# A nanobody against a bacterial putative zinc ribbon domain-containing protein

Target sequence: MDFCQSCGMPLENPGDHGTGSDGGIDNDYWCHCLVAGRFTEPDITMEEMIDKVVGYMENHADIPKGQARPMLVTFMPTLKRWKGEGYFPPTLKHKN

Starting nanobody, numbered sequentially rather than by an antibody scheme: EVQLVESGGGLVQAGDSLRLSCTASGRSLSDYNVAWFRQAPGKEREFVSVINTYSGIKDYADSVRGRFSISADSAKNTVYLQMNSLKPEDTAVYYCAVIGEPKPYGLNLEENVDHWGQGTQVTVSS

This is the structural model for those sequences.
Amino acid sequence: MDFCQSCGMPLENPGDHGTGSDGGIDNDYWCHCLVAGRFTEPDITMEEMIDKVVGYMENHADIPKGQARPMLVTFMPTLKRWKGEGYFPPTLKHKN
Amino acid sequence: EVQLVESGGGLVQAGDSLRLSCTASGRSLSDYNVAWFRQAPGKEREFVSVINTYSGIKDYADSVRGRFSISADSAKNTVYLQMNSLKPEDTAVYYCAVIGEPKPYGLNLEENVDHWGQGTQVTVSS
């Protein structure tokens, strides 16, 4: 299963994907995280993103309070955005 | 093949401080998530704190937030748990744990532990 490399949202359907700078479908990011090759929240920190996602998960009744944040502390740093790989246009992709 | 050795436990009085250490051998902790868990007599083991040693991002159980602080020293391959304002309720065996490969949503952190230390006893008398 693929996950947004910014927020960790599952990318299950074709409509879940964001768009690159060339207008094409991006395989790494959610449609609400990457639009036309630009992050929708370019200045958010990783810790702020963790807390935002925790808030989202805790508003769903099936996630016990206190369980989400320890997991996200381990998971969020593995995502490309937070490892320093970010987003690169298709013609200028950087390998790391 | 990683081995974890906890130290720093002991008997203290309520209000005292202790610092637990977890030193790894066989592997560097610099690329791991490291957590502390504790188990009081007759109770299930519970999460205490976690640190991502690379990013420095941390979390704590609500029962210890503001009193306990987790930190890492990469040069010594050691993770610390500073425990301040100790209460009798903090009495437990404290375990250091290396968290395995991160997994997406739905997992209890304890279910993703790769390696456990042997534990160190902390006893807080009133």

All structures and effects on binding described here are computer predictions, and none has been measured in the laboratory.

## CDR2 and its neighbouring loops

The starting nanobody is the first working design, and design 1 changes its Asp59 to Ser and Leu109 to Lys. Computed binding goes down sharply, and no reliable pose emerges. Asp59 forms a salt bridge with the target's Arg69, which neutral serine cannot replace. This is a likely cause, although the new lysine may contribute.

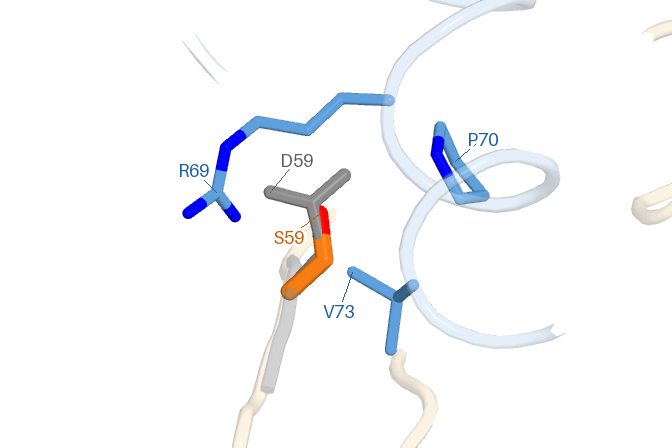
Asp59 to Ser near the target's Arg69 and Pro70, with the old side chain gray, the new one orange and target residues blue. Only one of the repeated predictions is pictured each time, with dashes for its possible hydrogen bonds; the description keeps to bonds found in a majority of the models.

Design 2 changes Asn33 to Arg and Gly106 to Tyr. Predicted binding is reduced. The binder's Asn33 rests against the target's Thr74, while Gly106 has no consistent contact. Both replacements add bulk, but with the resulting pose uncertain, crowding is only a guess.

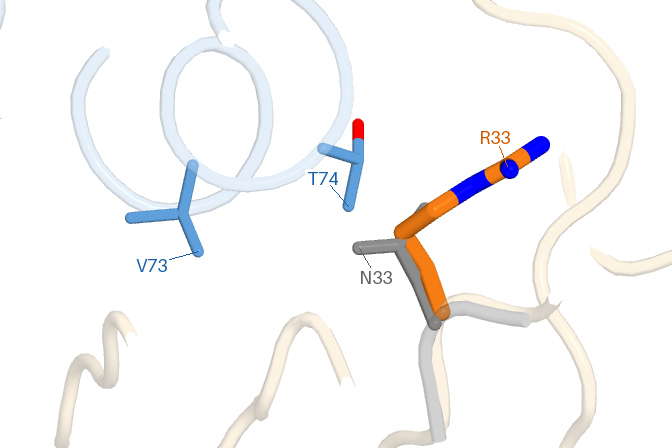
Asn33 to Arg beside the target's Val73 and Thr74.

Design 3 combines Asn33 to Pro, Ser55 to Ala, Ile57 to Leu and Pro102 to Val. It is predicted to bind more tightly and becomes the working design. In CDR1, Pro33 keeps the contact with the target's Thr74. In CDR2, Ala55 and Leu57 both settle against the target's Pro77, and Leu57 retains the target's Met46, Glu47 and Val73. In CDR3, Val102 trades the target's Thr78 for Met71.

The binder's Asn52 also leaves the target's Pro77 and hydrogen-bonds to the backbone of Val73, while the binder's Ile99 and Leu109 close on the target's Thr74. A better nonpolar fit along these helices may explain the gain, but no single edit can claim it.

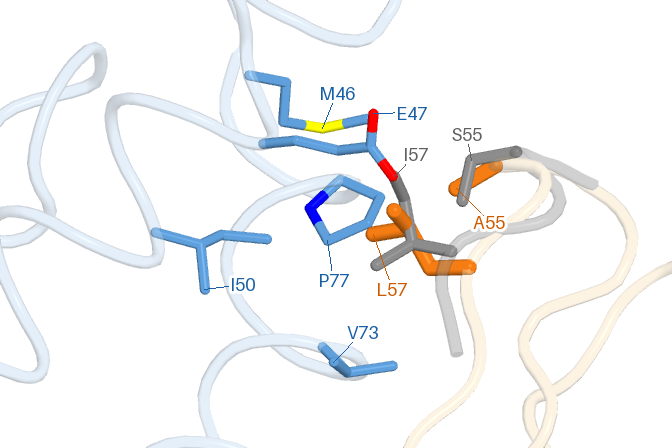
Ile57 to Leu and Ser55 to Ala near the target's Met46, Glu47, Val73 and Pro77.

## The CDR3 tip and the CDR2 strand

Design 4 changes Tyr105 to Trp and Leu107 to Phe, both in CDR3. Predicted binding is essentially unchanged, so neither is kept. In the working design, Tyr105 only grazes the target's Phe3. The larger tryptophan lies against the target's Phe3, Gly8, Met9, Pro10 and Met57 and hydrogen-bonds to the Gly8 backbone. Phe107, like the leucine, just brushes the target's Met71. The contacts do not explain why the added packing brings no gain.

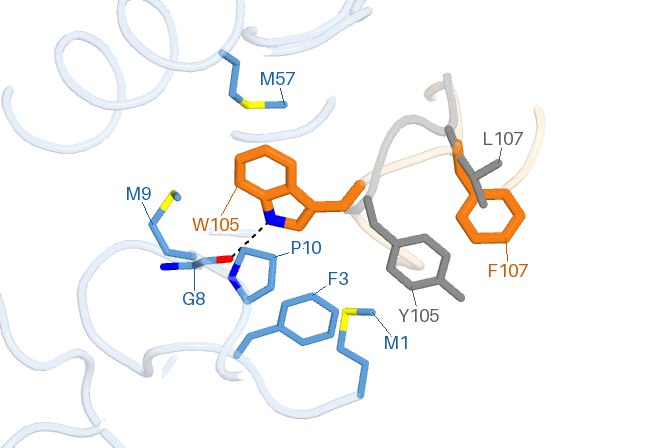
Tyr105 to Trp and Leu107 to Phe, with the target's Phe3, Gly8, Pro10 and Met57.

Design 5 changes Tyr54 to Leu, Asp59 to Arg, Pro104 to Asp and Leu107 to Pro. It is predicted to bind much more weakly and has no dependable pose. Arginine at 59 would face the like charge of the target's Arg69. Asp104 puts a charge where proline lay against the target's Phe3 and Phe75. Either could be costly.

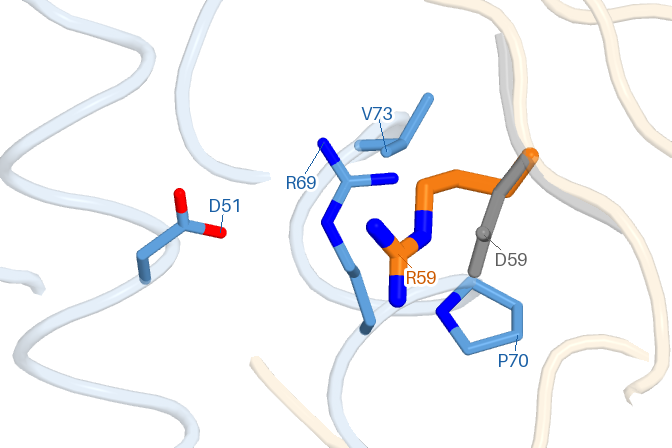
Asp59 to Arg near the target's Asp51, Arg69 and Pro70.

Design 6 makes four CDR2 edits: Val50 to Thr, Tyr54 to Val, Leu57 to His and Asp59 to Asn. Computed binding drops steeply, leaving the pose unresolved. Asparagine has aspartate's shape without its charge, so it cannot form the salt bridge. Thr50 and His57 also bring polar groups to positions that cover the target's hydrophobic Val73.

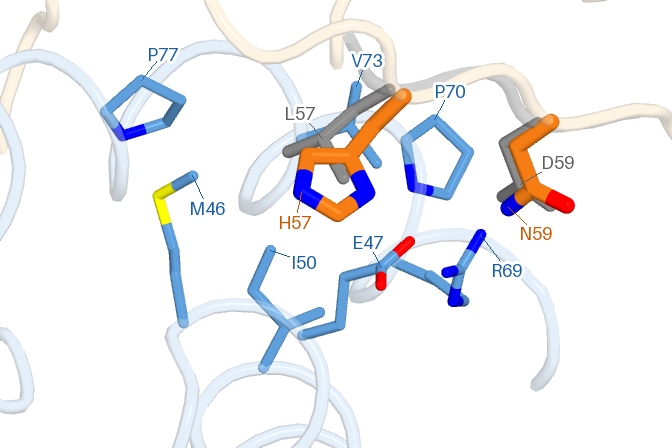
Leu57 to His and Asp59 to Asn near the target's Glu47, Arg69 and Val73.

Design 7 pairs Lys58 to Thr with Tyr105 to Trp. Predicted binding stays about level, and the working design stands. Position 58 hydrogen-bonds to the target's Arg69 through its own backbone, which threonine does as well as lysine. Trp105 again spreads over the target's Phe3, Pro10 and their neighbours without a net benefit.

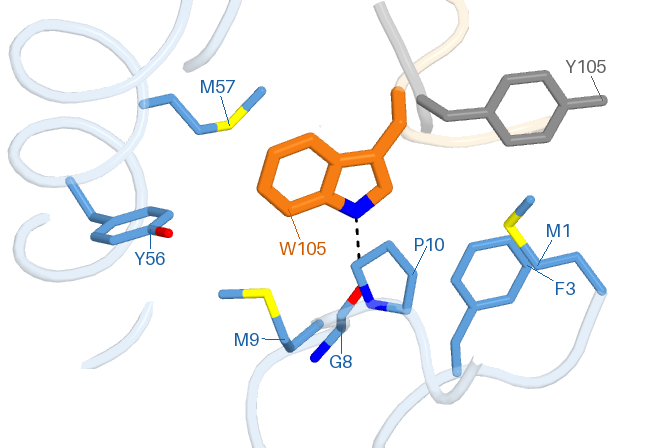
Tyr105 to Trp among the target's Phe3, Met9, Pro10, Tyr56 and Met57.

Design 8 changes Pro33 to Leu, Leu57 to Ile, Ile99 to Leu and Pro104 to Ala. The set is predicted to destabilize the complex greatly, and the model cannot place the binder with confidence. All four residues stay nonpolar, so shape may matter, especially where Pro33 and Ile99 both meet the target's Thr74. Ile57 is compatible with a pose in the starting nanobody, making it an unlikely sole cause.

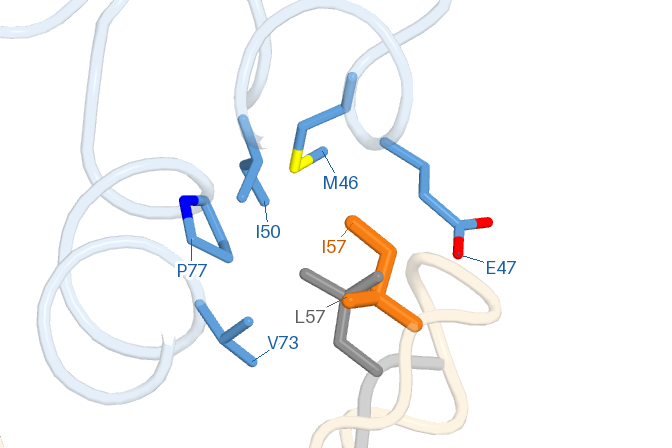
Leu57 to Ile near the target's Met46, Glu47, Val73 and Pro77.

Design 9 changes Leu57 to Val and Lys58 to Ser. Computed binding goes down. Ser58 preserves the backbone hydrogen bond to the target's Arg69, but the shorter Val57 reaches only the target's Glu47 and Val73, giving up Met46 and Pro77. The lost reach is the more plausible explanation.

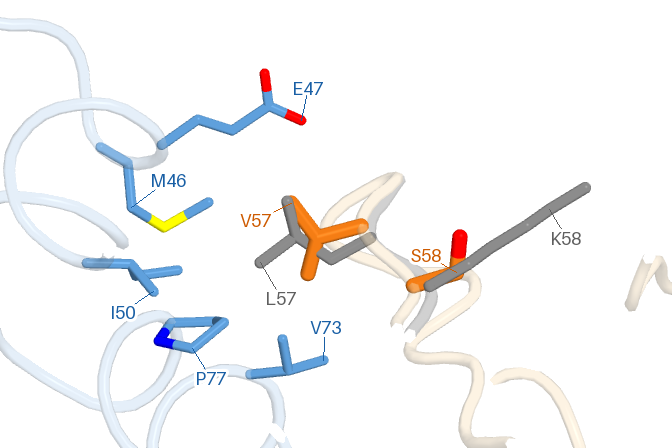
Leu57 to Val and Lys58 to Ser, with the target's Met46, Glu47, Val73 and Pro77.

Design 10 changes Asp59 to Phe and Tyr105 to Arg. Predicted binding is greatly reduced, with no credible pose. An aromatic ring can stack against arginine, but it cannot pair charges with the target's Arg69. Arg105 meanwhile brings a charge near the target's nonpolar Phe3.

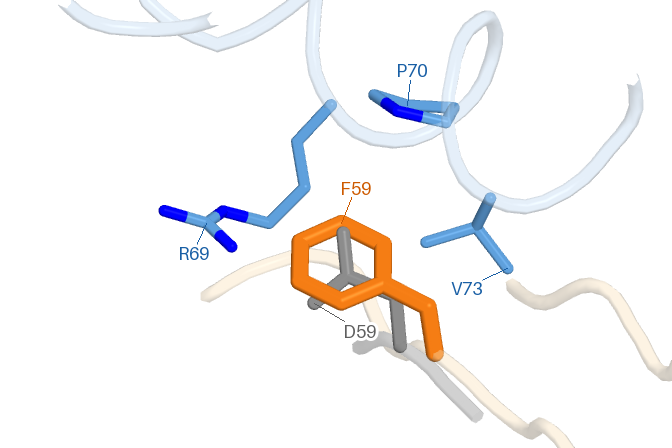
Asp59 to Phe beside the target's Arg69, Pro70 and Val73.

## CDR3 and the adjoining surface

Design 11 combines Tyr54 to Phe, Ile99 to Gly, Tyr105 to Met and Leu109 to Ile. It is predicted to bind more weakly. Ile109 still meets the target's Pro70 and Thr74, but Gly99 has no side chain to cover Thr74. Phe54 and Met105 lose the light contacts their tyrosines made. Removing the isoleucine at 99 is the clearest loss of packing, though its effect is not isolated.

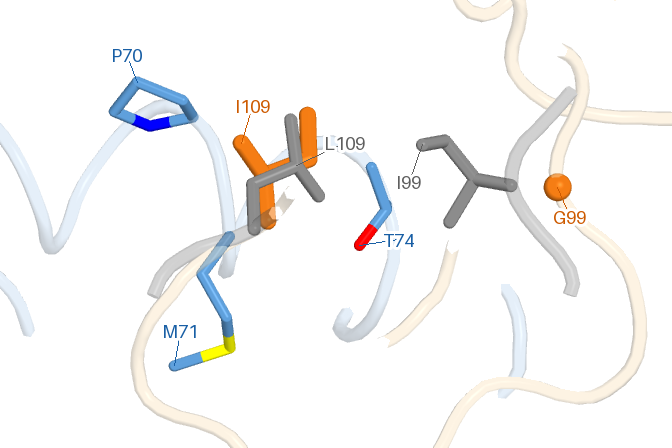
Leu109 to Ile and Ile99 to Gly near the target's Pro70, Met71 and Thr74.

Design 12 changes Val50 to Trp, Lys58 to Gln, Asp59 to Tyr and Val102 to Leu. Computed binding falls a long way, and the pose is undetermined. The acidic partner of the target's Arg69 is gone again. Tryptophan may also be too large for the space that Val50 fills against the target's Pro70 and Val73.

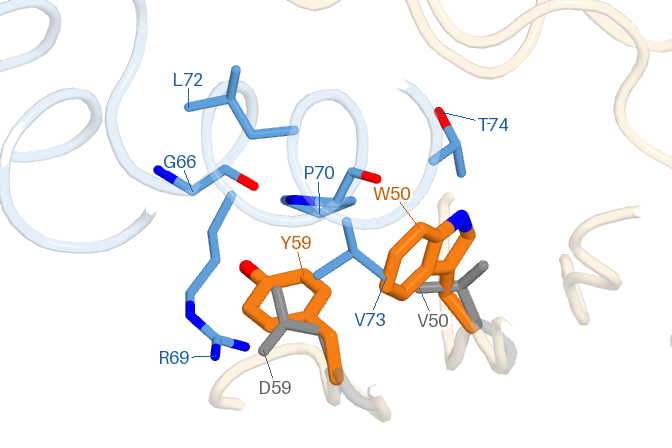
Asp59 to Tyr and Val50 to Trp near the target's Arg69, Pro70 and Val73.

Design 13 changes Pro104 to Gly and Leu107 to Phe. The pair is predicted to stabilize the complex, and this becomes the working design. Gly104 gives up proline's packing on the target's Phe3 and Phe75. Phe107, however, now nestles among the target's Met57, Ala68, Met71 and Leu72, a hydrophobic patch well suited to an aromatic ring. The binder's Val102 shifts from the target's Thr74 to Phe3, and the binder's Tyr105 gains the target's Met1 and Glu12.

In design 4, alongside Pro104 and Trp105, the same phenylalanine hardly reaches the target. Flexible glycine may let the loop rearrange and seat the ring, although glycine is not tested alone.

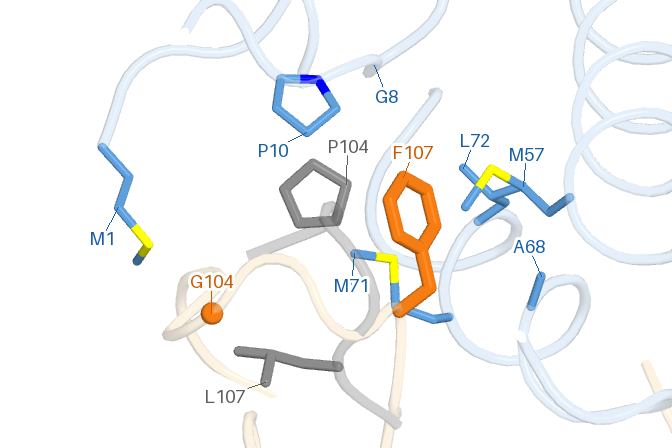
Leu107 to Phe and Pro104 to Gly, with the target's Met1, Met57, Ala68, Met71 and Leu72.

Design 14 changes Ile99 to Val and Gly106 to Asp. Predicted binding is reduced. Val99 still touches the target's Thr74, and Asp106 keeps glycine's backbone hydrogen bond to the target's Gln67. The losses lie next door, where the binder's Tyr105 leaves the target's Glu12 and its Asn108 leaves Gln67. A side chain at 106 may distort the loop.

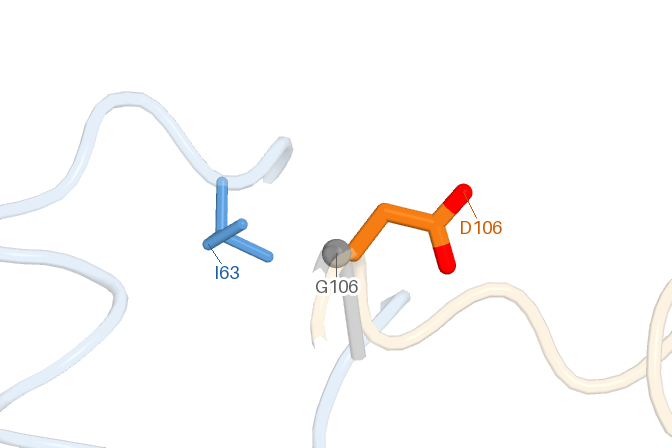
Gly106 to Asp near the target's Ile63.

Design 15 changes Val102 to Ile, Gly104 to Phe, Asn108 to Gly and Leu109 to Asn. It is predicted to bind far more weakly. Ile102 keeps the target's Phe75 but loses Phe3 and Met71, and Phe104 finds no lasting partner. Gly108 only skims the target's Gln67, while polar Asn109 gives up leucine's packing on the target's Pro70, Met71 and Thr74. The binder's Tyr105 and Gly106 lose contacts too, suggesting that much of CDR3 has loosened.

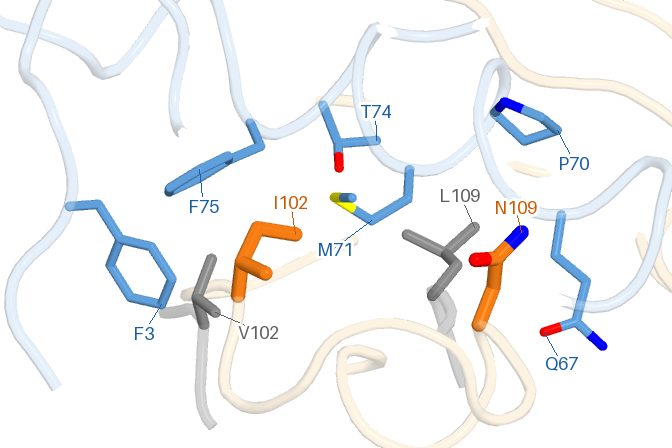
Val102 to Ile and Leu109 to Asn near the target's Phe3, Pro70, Met71 and Phe75.

Design 16 combines Ala55 to Pro, Leu57 to Ile, Val102 to Thr and Leu109 to Tyr. Computed binding goes down heavily, and no trustworthy pose remains. Threonine is close to valine in shape but would put a hydroxyl among the target's Phe3, Met71 and Phe75. Pro55 could strain CDR2, and Tyr109 could crowd the target's helix. These possibilities cannot be separated.

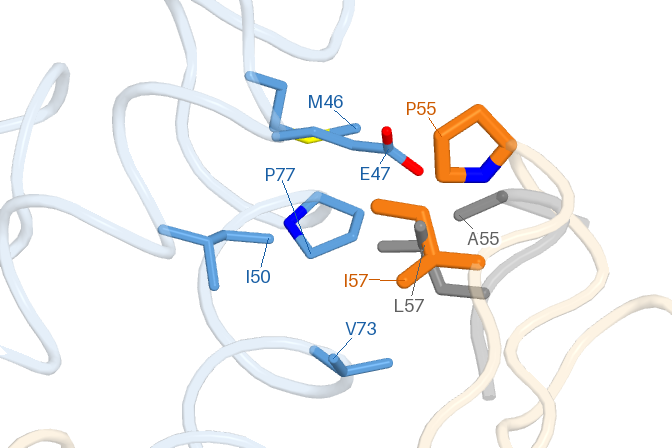
Leu57 to Ile and Ala55 to Pro near the target's Glu47, Val73 and Pro77.

Design 17 changes Leu57 to Ala, Lys58 to Asp, Gly106 to Lys and Phe107 to Val. The edits are predicted to destabilize the complex severely. Val107 leaves the hydrophobic patch and meets only the target's Ile63, while Ala57 scarcely reaches the target's Val73. Lys106 loses the hydrogen bond to the target's Gln67. Asp58 makes a backbone hydrogen bond to the target's Arg69, apparently too little to offset losses in both loops.

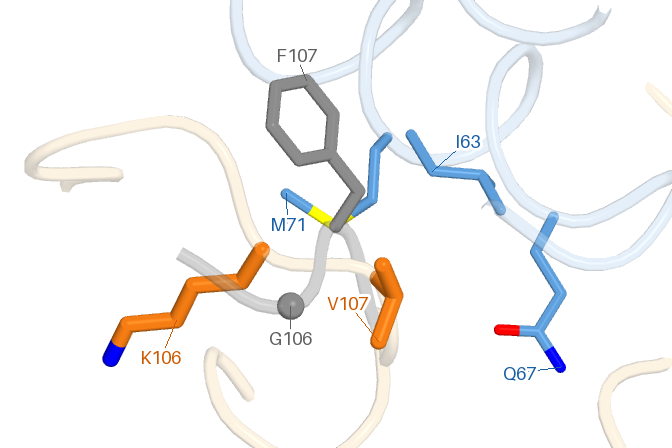
Phe107 to Val and Gly106 to Lys near the target's Ile63, Gln67 and Met71.

Design 18 changes Pro33 to Leu, Tyr105 to Val, Phe107 to Tyr and Asn108 to Tyr. Predicted binding is much reduced, and the binder has no settled position. Valine is probably too short to span the target's Met1, Phe3, Pro10 and Glu12 as Tyr105 does. Tyr107 would add a hydroxyl to a nonpolar site, though the other edits may matter as much.

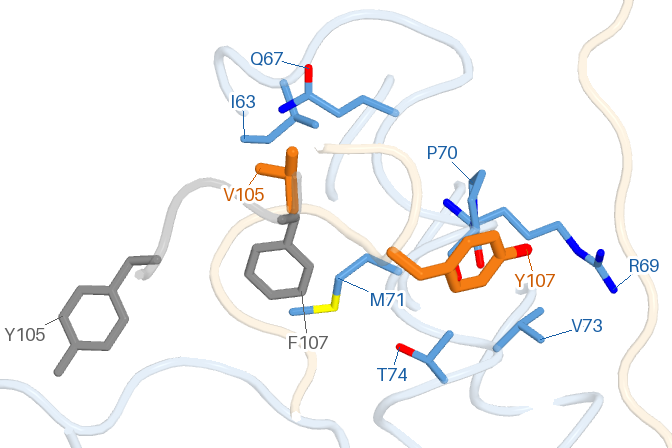
Phe107 to Tyr and Tyr105 to Val, with the target's Ile63, Gln67 and Met71.

Design 19 changes Gly106 to Leu and Asn112 to Arg. Computed binding goes down. Leu106 loses the hydrogen bond to the target's Gln67, and Arg112 loses asparagine's faint contact with the target's Met71. The binder's Val102 and Tyr105 also shed contacts with the target's N-terminal region. As in designs 14 and 17, replacing Gly106 coincides with disturbed neighbours, suggesting that the loop's shape depends on it.

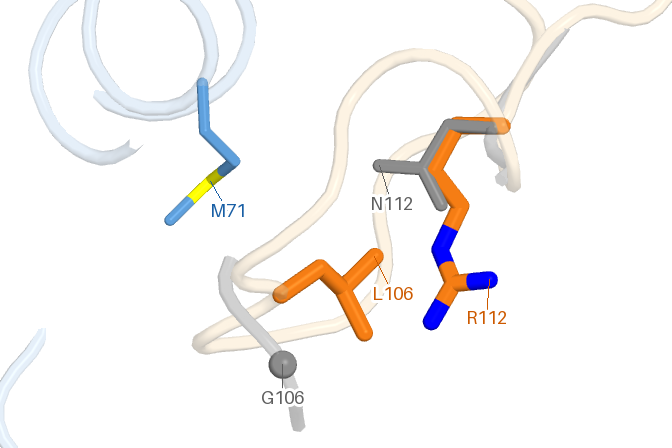
Gly106 to Leu and Asn112 to Arg near the target's Met71.

## The whole interface

Design 13 is the best overall. It carries Asn33 to Pro, Ser55 to Ala, Ile57 to Leu, Pro102 to Val, Pro104 to Gly and Leu107 to Phe. It is predicted to bind far more tightly than the starting nanobody, although confidence in its modelled interface is only moderate.

Final sequence: EVQLVESGGGLVQAGDSLRLSCTASGRSLSDYPVAWFRQAPGKEREFVSVINTYAGLKDYADSVRGRFSISADSAKNTVYLQMNSLKPEDTAVYYCAVIGEVKGYGFNLEENVDHWGQGTQVTVSS

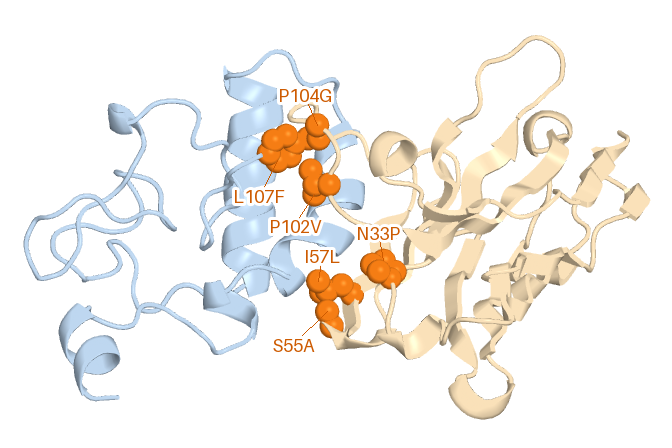
The final complex, with the target pale blue, the binder pale orange and side chains that differ from the start as orange spheres.

The predictions favor close, mostly nonpolar packing along the target's helical surface from Gln67 to Pro77. In the binder, Phe47 and Val50 cover the target's Pro70, and Pro33, Ile99 and Leu109 surround the target's Thr74. Leucine at 57 reaches the target's Glu47 and Val73, while Tyr54 and Ala55 meet the target's Pro77. In CDR3, the preferred arrangement has valine at 102 against the target's Phe3, Met71 and Phe75, an aromatic ring at 105, and phenylalanine at 107 in the patch around the target's Leu72. Glycines at 104 and 106 appear to permit that loop shape.

Among polar contacts, the predictions favor keeping the binder's Asp59 opposite the target's Arg69. Every design that replaces it has much weaker computed binding, though each carries other edits too. The binder's Asn52 and Gly106 add hydrogen bonds to the target's Val73 and Gln67, while position 58 seems more tolerant because it works through its backbone.

The predictions argue against shortening the side chains at binder positions 57, 99 and 107, adding polar groups at 102 or 109, and giving 106 a side chain. They also show no benefit from extra contacts for their own sake, as tryptophan at 105 illustrates.